Antibody replacements at an arginine-rich site on the ribonuclease P protein

An arginine projecting from a strand marked the heart of this site on the protein component of bacterial ribonuclease P. Around it lay more arginines, a lysine, acidic side chains and an exposed valine. The binder was an antibody Fv, and each chain is numbered sequentially as shown. All structures and statements about binding here came from computation, with nothing measured by experiment.

Target sequence: MPPRPSRLTALFSSLASFIFGRERDRLKGTLKSRRAFQHIYDRGRRAVGDHVVVFAMPESDEIREAEGAVGIVASRKVGHSPHRSRAKRVMRAALREIRARQQVRGHLILVGRRTLITHRVRSTELAAELEQLLVRTGSLEASE

Starting design: VH: EVKLVESGGDLVKPGGSLKLSCAASGFTFDDYLMSWVRQTPDKRLEWVATIIMDGDDKYYPDSVKGRFTISRDNAKNTLYLQIDSLKSEDTAIYFCARETQTTVLDYWGQGTSVTVSS VL: DIVMTQSPATLSVTPGDRVSLSCRASQTVYSGLHWYQQKSHESPRLLIKFASKLESGIPSRFSGSGSGSDFTLSINSVEPEDVGVYYCQNVVGQRYTFGGGTKLEIK

This is the structural model for those sequences.
């Protein structure tokens, strides 16, 4: 069992979820370009789960975005602004749970479905579904 | 044994309408996306519609958007395609196909024939 | 739109021949390419998914290769029952694109 990180390491990890994510958050952060978003949406592999739809480009050198950049989408079908915000937070948390354990290749768009909210889906539940979808798109290697 | 059985194909005049059906059995229907693919007389395959498991999202190519409506009744294990404003280029055999979550059309029905002729 | 170009249009072979059917995409589609076989008076049947993964129940003489934009379906020893039309297909985003097909026939 690893020791608890030092205060500097803990602070660095906290800043990594905000600012050091300058590199890691840009590698795992938000797609910045409308053109890149449209390209992934139009050209990516689609996988449809119960609560999320994935559009993935695990192997593309045509995307000019930081490695691992992701689009997180919650349309009006999900509900009002608070519901859409919750859907985005749950999807982002689920992806972070996966990335804590595994390399996710390429770029993604995650689109929350209405059931994310109506079934009060938690990030751990969504992470399990998302992992299976990402294996199917080739964004994750199947584990043994 | 997965079975997909299309029906409703007919000879119709331009501007007419048809509703195609696809009866599904041998699998949990609402676990799958469903698609319609048509084969024109020159043997080309052309996708015309896809619907996700609960029917919330539907996808169409520009060539049929606005004229074709895909729908499903999960209680009856049935897929539908409403075809309006029929054109001669809509003449084809229309196949119902089961779609996996990753866009693979792993089972196809036998097809139903639509002919649009004046 | 992505164009899927298959060649040759027709391939005449002798049983036992090793054959290769080509499918080329106008843009990179990764390994997201699937192959279907359609025999006369039948519906299409899935042969290979994701460029190289053989569907359950398909004979091992069929194999697929390629990535990016160039893909090949191979039959390492053609049998008479392999006569038919072979289609490649890609789905990117919300678009499904089929190639024009390659007709395989026995001399």
């Amino acid at each position: 069992m690893p020791p608890r990180p030092s205060r500097l390491t803990a602070l660095f990890s906290s800043l990594a979820s905000f600012i050091f994510g300058r590199e890691r958050d840009r590698l795992k952060g938000t797609l910045k370009s409308r053109r890149a978003f449209q390209h992934i949406y139009d050209r990516g592999r689609r996988a449809v789960g119960d609560h999320v739809v994935v559009f993935a480009m695990p192997e593309s050198d045509e995307i000019r975005e930081a490695e691992g950049a992701v689009g997180i989408v919650a349309s009006r079908k999900v509900g009002h602004s608070p519901h859409r915000s919750r859907a985005k937070r749950v999807m982002r948390a689920a992806l972070r749970e996966i990335r804590a354990r595994q390399q996710v290749r390429g770029h993604l768009i995650l689109v929350g479905r209405r059931t994310l909210i109506t079934h009060r889906v938690r990030s751990t539940e969504l992470a399990a579904e998302l992992e299976q979808l990402l294996v199917r798109t080739g964004s994750l290697e199947a584990s043994e | 044994e997965v079975k997909l059985v299309e029906s409703g194909g007919d000879l119709v005049k331009p501007g007419g309408s048809l509703k195609l059906s696809c009866a599904a059995s041998g699998f949990t229907f609402d676990d799958y996306l469903m698609s319609w693919v048509r084969q024109t007389p020159d043997k080309r395959l052309e996708w015309v519609a896809t619907i996700i498991m609960d029917g919330d999202d539907k996808y169409y190519p520009d060539s049929v958007k606005g004229r074709f409506t895909i729908s499903r009744d999960n209680a009856k294990n049935t897929l539908y395609l409403q075809i309006d404003s029929l054109k001669s280029e809509d003449t084809a055999i229309y196949f119902c196909a089961r779609e996996t979550q990753t866009t693979v059309l792993d089972y196809w029905g036998q097809g139903t024939s639509v002919t649009v002729s004046s | 739109d992505i164009v899927m170009t298959q060649s040759p249009a027709t391939l005449s072979v002798t049983p036992g021949d090793r054959v290769s059917l080509s499918c080329r995409a106008s843009q990179t589609v990764y390994s997201g390419l699937h192959w279907y076989q359609q025999k006369s008076h039948e519906s299409p049947r899935l042969l290979i998914k994701f460029a190289s993964k053989l569907e359950s129940g398909i004979p091992s003489r069929f194999s697929g290769s390629g990535s990016g934009s160039d893909f090949t379906l191979s039959i390492n020893s053609v049998e008479p029952e392999d006569v038919g039309v072979y289609y490649c297909q890609n789905v990117v985003g919300q678009r499904y694109t089929f190639g024009g097909g390659t007709k395989l026939e026995i001399k």

In the starting design, that arginine, target R46, formed a salt bridge with heavy E99 and a hydrogen bond with light Y96, while heavy Y59 and T103 rested against it. This design was the first running best, and each variant was built from and compared with the running best of the moment.

The first variant combined D to E at heavy positions 54 and 57 with Y to Q at light position 30. The aspartates had formed salt bridges with target R113 and K77, respectively, and the tyrosine had lain against target M57, E59 and S60, hydrogen bonding to the serine. Predicted affinity was far lower. No reliable binding arrangement emerged, so the effect of lengthening the acids could not be separated from that of losing the ring.

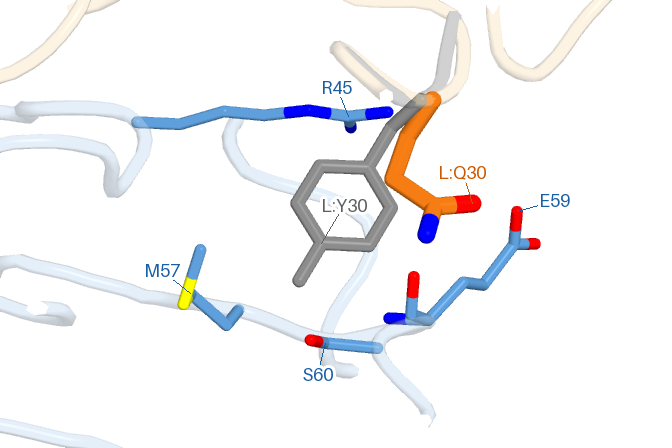
Y to Q at light position 30, overlaid on the earlier pose near target R45, M57, E59 and S60, with the old side chain gray, the new one orange and target residues blue. These views use one predicted model apiece and draw its polar contacts as dashes; the description keeps to bonds found in a majority of the models.

The second variant changed Q to R at heavy position 101. The glutamine had packed against target V48 and made hydrogen bonds to its backbone and to target R136. Computed binding went up, and this became the running best. The arginine kept the packing and the backbone-to-backbone bond with V48, gave up the other hydrogen bonds and formed a salt bridge with target D50. Reaching an acid on this largely basic surface probably explained the gain.

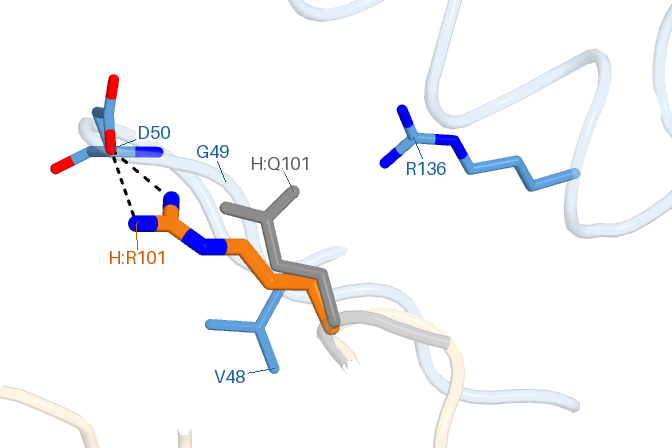
Q to R at heavy position 101, shown in the new pose with target V48, G49, D50 and R136.

Next came D to S at heavy position 57 with Q to R at light position 94. In the running best, the aspartate only grazed target R7 and L8, and the glutamine rested on target Y41. Predicted affinity was essentially unchanged, and neither replacement was kept. The serine brushed target K77, while the arginine made a backbone hydrogen bond with Y41 and packed against it and target F55. Extra positive charge near a basic surface may have offset these contacts.

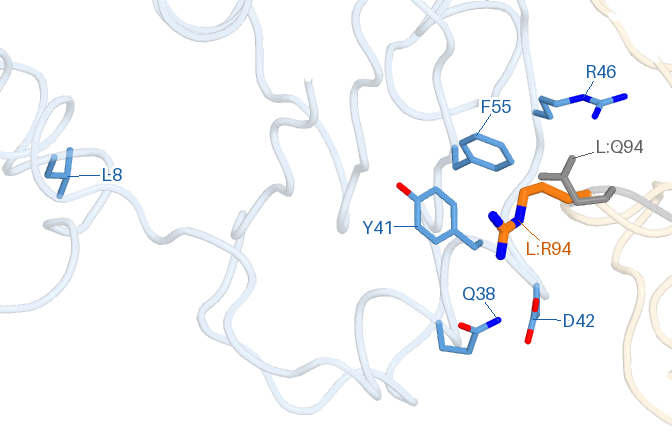
Q to R at light position 94, with target Y41, D42, R46 and F55.

The fourth variant paired L to V at heavy position 33 with I to L at heavy position 52. The old leucine had skimmed target V48, and the isoleucine had packed against it. The result was a predicted gain, and both replacements were carried forward. Heavy L52 now lay against target R46, which heavy V33 touched lightly. The antibody shifted, bringing light Q94 onto target D42 and R46 while losing contacts that included the heavy D54 salt bridge to target R113. A better fit around R46 was a plausible cause, though neither replacement could be credited alone.

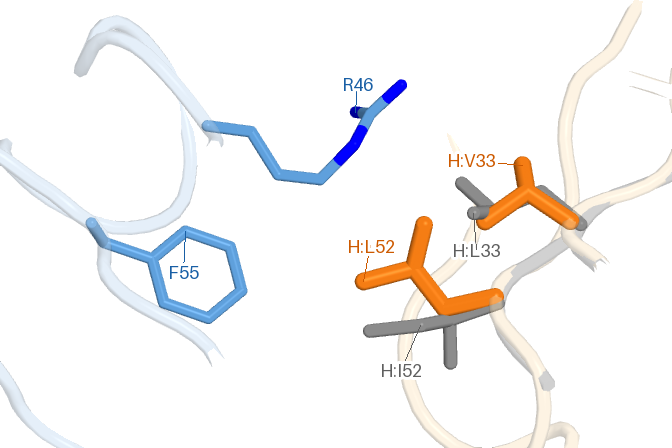
L to V at heavy position 33 and I to L at heavy position 52, shown in the new pose with target R46 and F55.

The fifth variant changed R to E at heavy position 101. The arginine had contacted target V48 and the G49 backbone and paired with target D50, despite lying near target R113. Computed binding went down sharply, and the model could not place the antibody with confidence. The charge reversal probably turned attraction to D50 into repulsion.

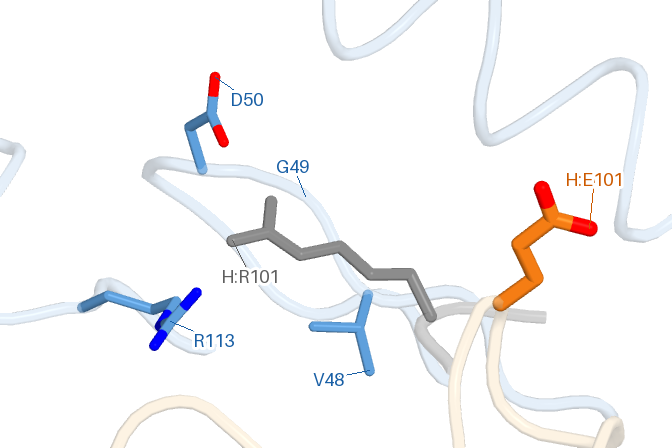
R to E at heavy position 101, overlaid on the earlier pose with target V48, G49, D50 and R113.

The sixth variant joined V to L at heavy position 33 with Y to W at light position 30. The valine had just reached target R46, and the tyrosine by now lay on target R45. Predicted affinity held roughly level, so the running best stood. The leucine packed against target V48, and the tryptophan stayed on R45. A shift gave heavy D54 and D56 salt bridges to target R113 but separated heavy L52 from R46 and heavy D56 from target K77, exchanges that apparently balanced.

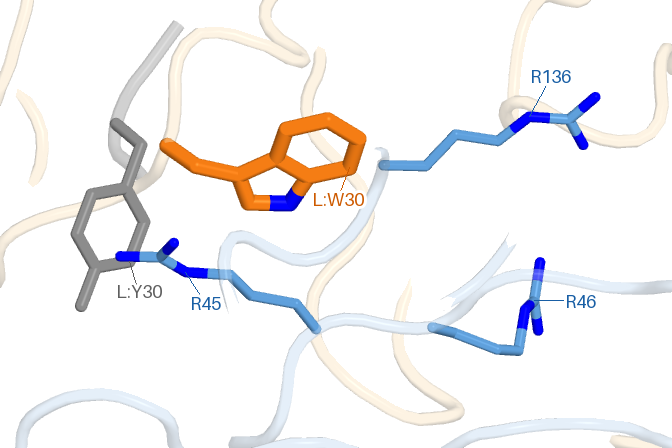
Y to W at light position 30, shown in the new pose with target R45, R46 and R136.

The seventh variant carried M to Q at heavy position 53, E to D at heavy position 99 and G to W at light position 93. The methionine had packed against target V48 and R113, the glutamate had paired with target R46, and the glycine had skirted target D42, R43 and G44. A large predicted loss followed, with no dependable structure to inspect. Weaker nonpolar packing, a shorter reach to R46 or crowding by tryptophan could each have contributed.

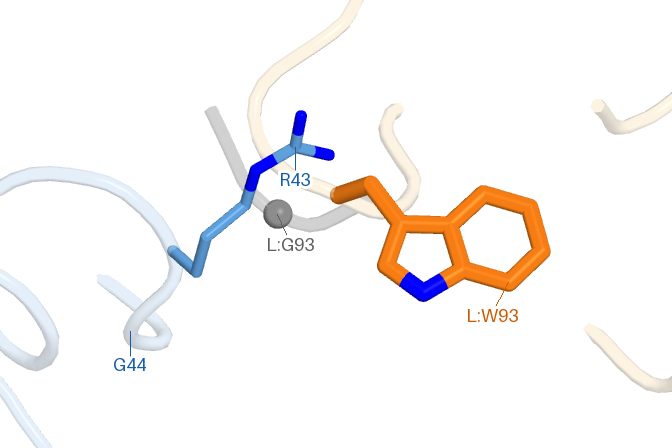
G to W at light position 93, overlaid on the earlier pose with target R43 and G44.

The eighth variant brought together L to M at heavy position 105, Y to F at light position 30 and K to T at light position 53. Of the old residues, only the tyrosine had consistently touched the target, at R45. Predicted affinity was higher, and all three replacements entered the running best. The phenylalanine packed against target R45, T137 and G138, while the other two made no lasting contact. As the antibody moved, heavy D54 regained target R113 and heavy D57 met target Y41. Losing the hydroxyl may have let the ring settle differently, but indirect effects of the other replacements remained possible.

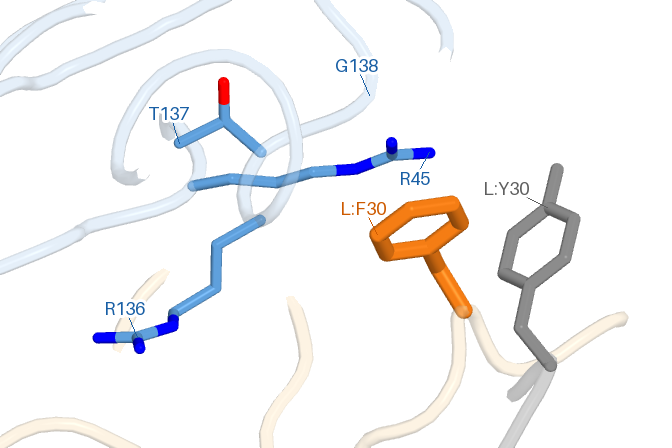
Y to F at light position 30, with target R45, R136, T137 and G138.

The ninth variant changed F to K at light position 30, where the ring had covered target R45, T137 and G138. Computed binding went down steeply. The lysine formed a salt bridge with target E59 and still lay against R45, but it no longer packed on T137 or G138. Repulsion from R45 and the lost packing probably outweighed the new ion pair.

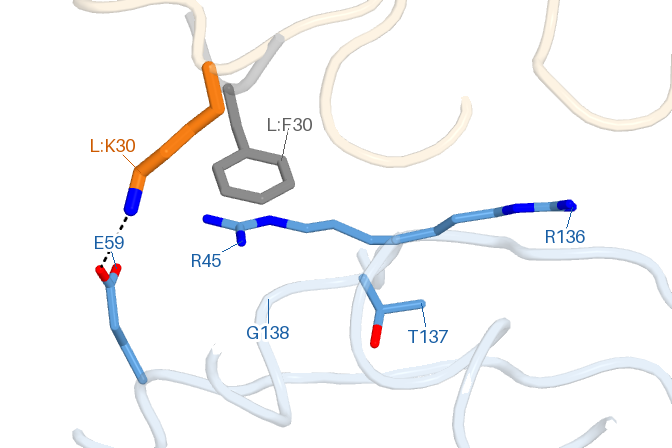
F to K at light position 30, with target R45, E59, T137 and G138.

The tenth variant combined L to I at heavy position 52, R to E at heavy position 101 and G to K at light position 93. On the target, the leucine had touched R46, the arginine V48 and D50, and the glycine, faintly, D42 and R43. Predicted affinity was much lower, and the modelled placement was uncertain. The glutamate had already caused a large predicted loss alone and may have been sufficient here.

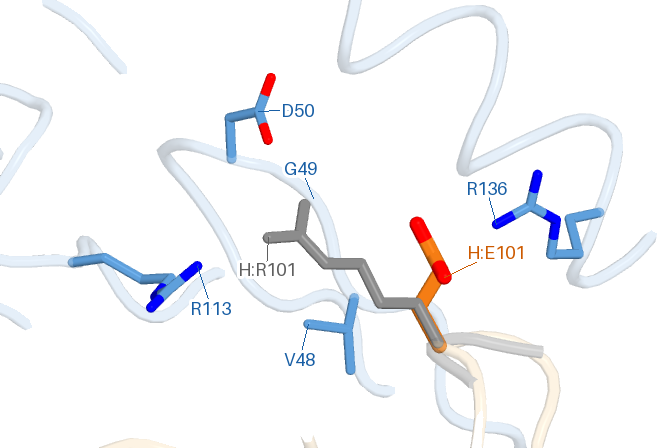
R to E at heavy position 101, overlaid on the earlier pose with target V48, D50, R113 and R136.

The eleventh variant changed T to D at heavy position 50, whose threonine had made only glancing contact with target R46. The predicted loss was large. The aspartate did form a salt bridge with R46, but the antibody shifted. Heavy L52 moved from R46 to target V48, heavy M53 left target R113, and heavy D54 lost its backbone hydrogen bond to target K77. Further salt bridges appeared elsewhere, yet they seemingly could not repay the disturbed fit.

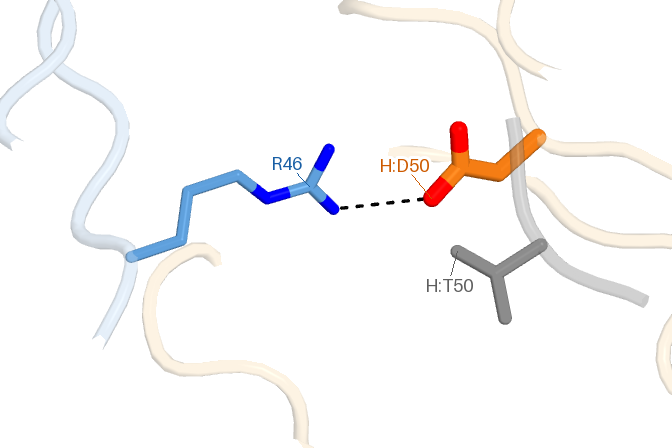
T to D at heavy position 50, with target R46.

The twelfth variant paired D to G at heavy position 30 with G to S at light position 93. The aspartate had brushed target R113, and the glycine target D42 and R43. Computed binding went down by a wide margin. The new glycine made no stable contact, and the serine only grazed target D42 through G44. In a shifted pose, heavy M53 left R113 and heavy D57 traded target Y41 for K77. The local contacts explained little, although adding and removing glycine might have altered the loop shapes.

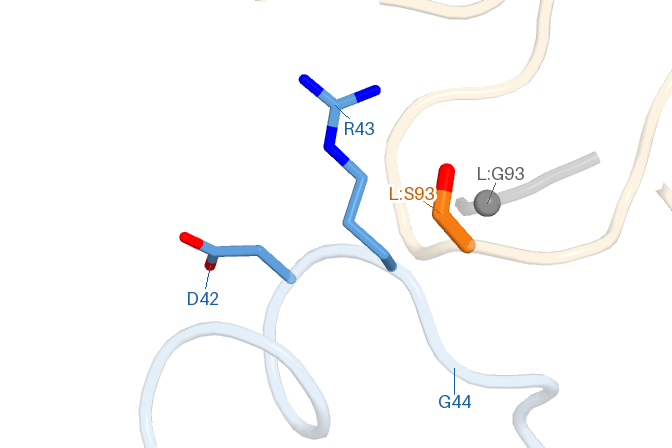
G to S at light position 93, with target D42, R43 and G44.

The thirteenth variant made the replacements M to F at heavy position 53 and D to N at heavy position 56. The methionine had lain against target V48 and R113, and the aspartate had packed and formed a salt bridge with target K77. Predicted affinity was far lower. The phenylalanine kept both packing partners and added target V53, but the asparagine scarcely reached K77. Target R113 switched its salt bridge from heavy D54 to heavy D31, and heavy D57 lost target Y41. Either the missing charge or the bulkier ring could have been responsible.

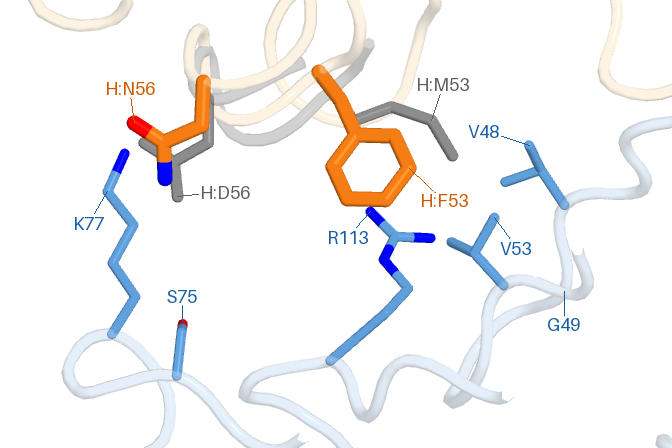
M to F at heavy position 53 and D to N at heavy position 56, with target V48, V53, K77 and R113.

The fourteenth variant changed R to Y at heavy position 101, where arginine had rested on target V48 and paired with target D50. This brought a large predicted loss and no well-defined complex. Tyrosine could not supply the salt bridge, and since neutral glutamine had been tolerated, the rigid ring probably fitted poorly too.

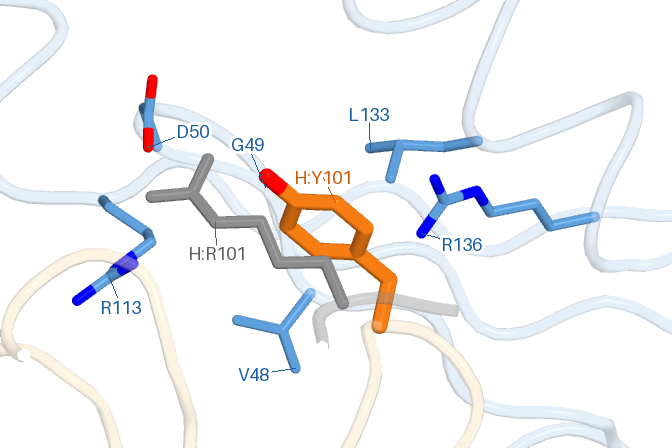
R to Y at heavy position 101, with target V48, D50, R113, L133 and R136.

The eighth variant was therefore the best overall, with a confidently modelled interface and much higher predicted affinity than the start. Its heavy chain carried L to V at position 33, I to L at 52, Q to R at 101 and L to M at 105. Its light chain carried Y to F at position 30 and K to T at 53.

Final design: VH: EVKLVESGGDLVKPGGSLKLSCAASGFTFDDYVMSWVRQTPDKRLEWVATILMDGDDKYYPDSVKGRFTISRDNAKNTLYLQIDSLKSEDTAIYFCARETRTTVMDYWGQGTSVTVSS VL: DIVMTQSPATLSVTPGDRVSLSCRASQTVFSGLHWYQQKSHESPRLLIKFASTLESGIPSRFSGSGSGSDFTLSINSVEPEDVGVYYCQNVVGQRYTFGGGTKLEIK

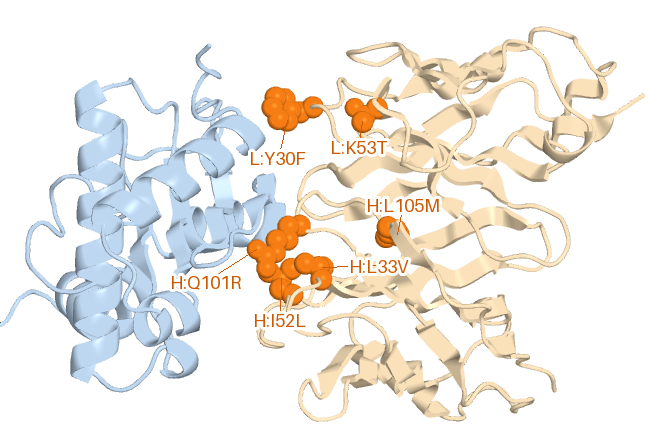
The whole final complex, with the target pale blue, the binder pale orange and side chains that differ from the start as orange spheres.

The predictions favored surrounding target R46 with an acid at heavy 99, a leucine at heavy 52 and hydrogen bonds from light Q94 and Y96. They favored arginine at heavy 101, reaching target D50, and an aromatic ring at light 30 against target R45. In the preferred model, heavy M53 packed against target V48 and R113, acids at heavy 54 and 56 paired with target R113 and K77, and heavy D57, heavy Y59 and light R95 held the target helix around Y41 and D42. The predictions disfavored glutamate or tyrosine at heavy 101, lysine at light 30 and aspartate at heavy 50. They also leaned toward keeping glycine at light 93, although it was never replaced alone. Even on this basic surface, an added salt bridge did not ensure a predicted gain when the surrounding packing was lost.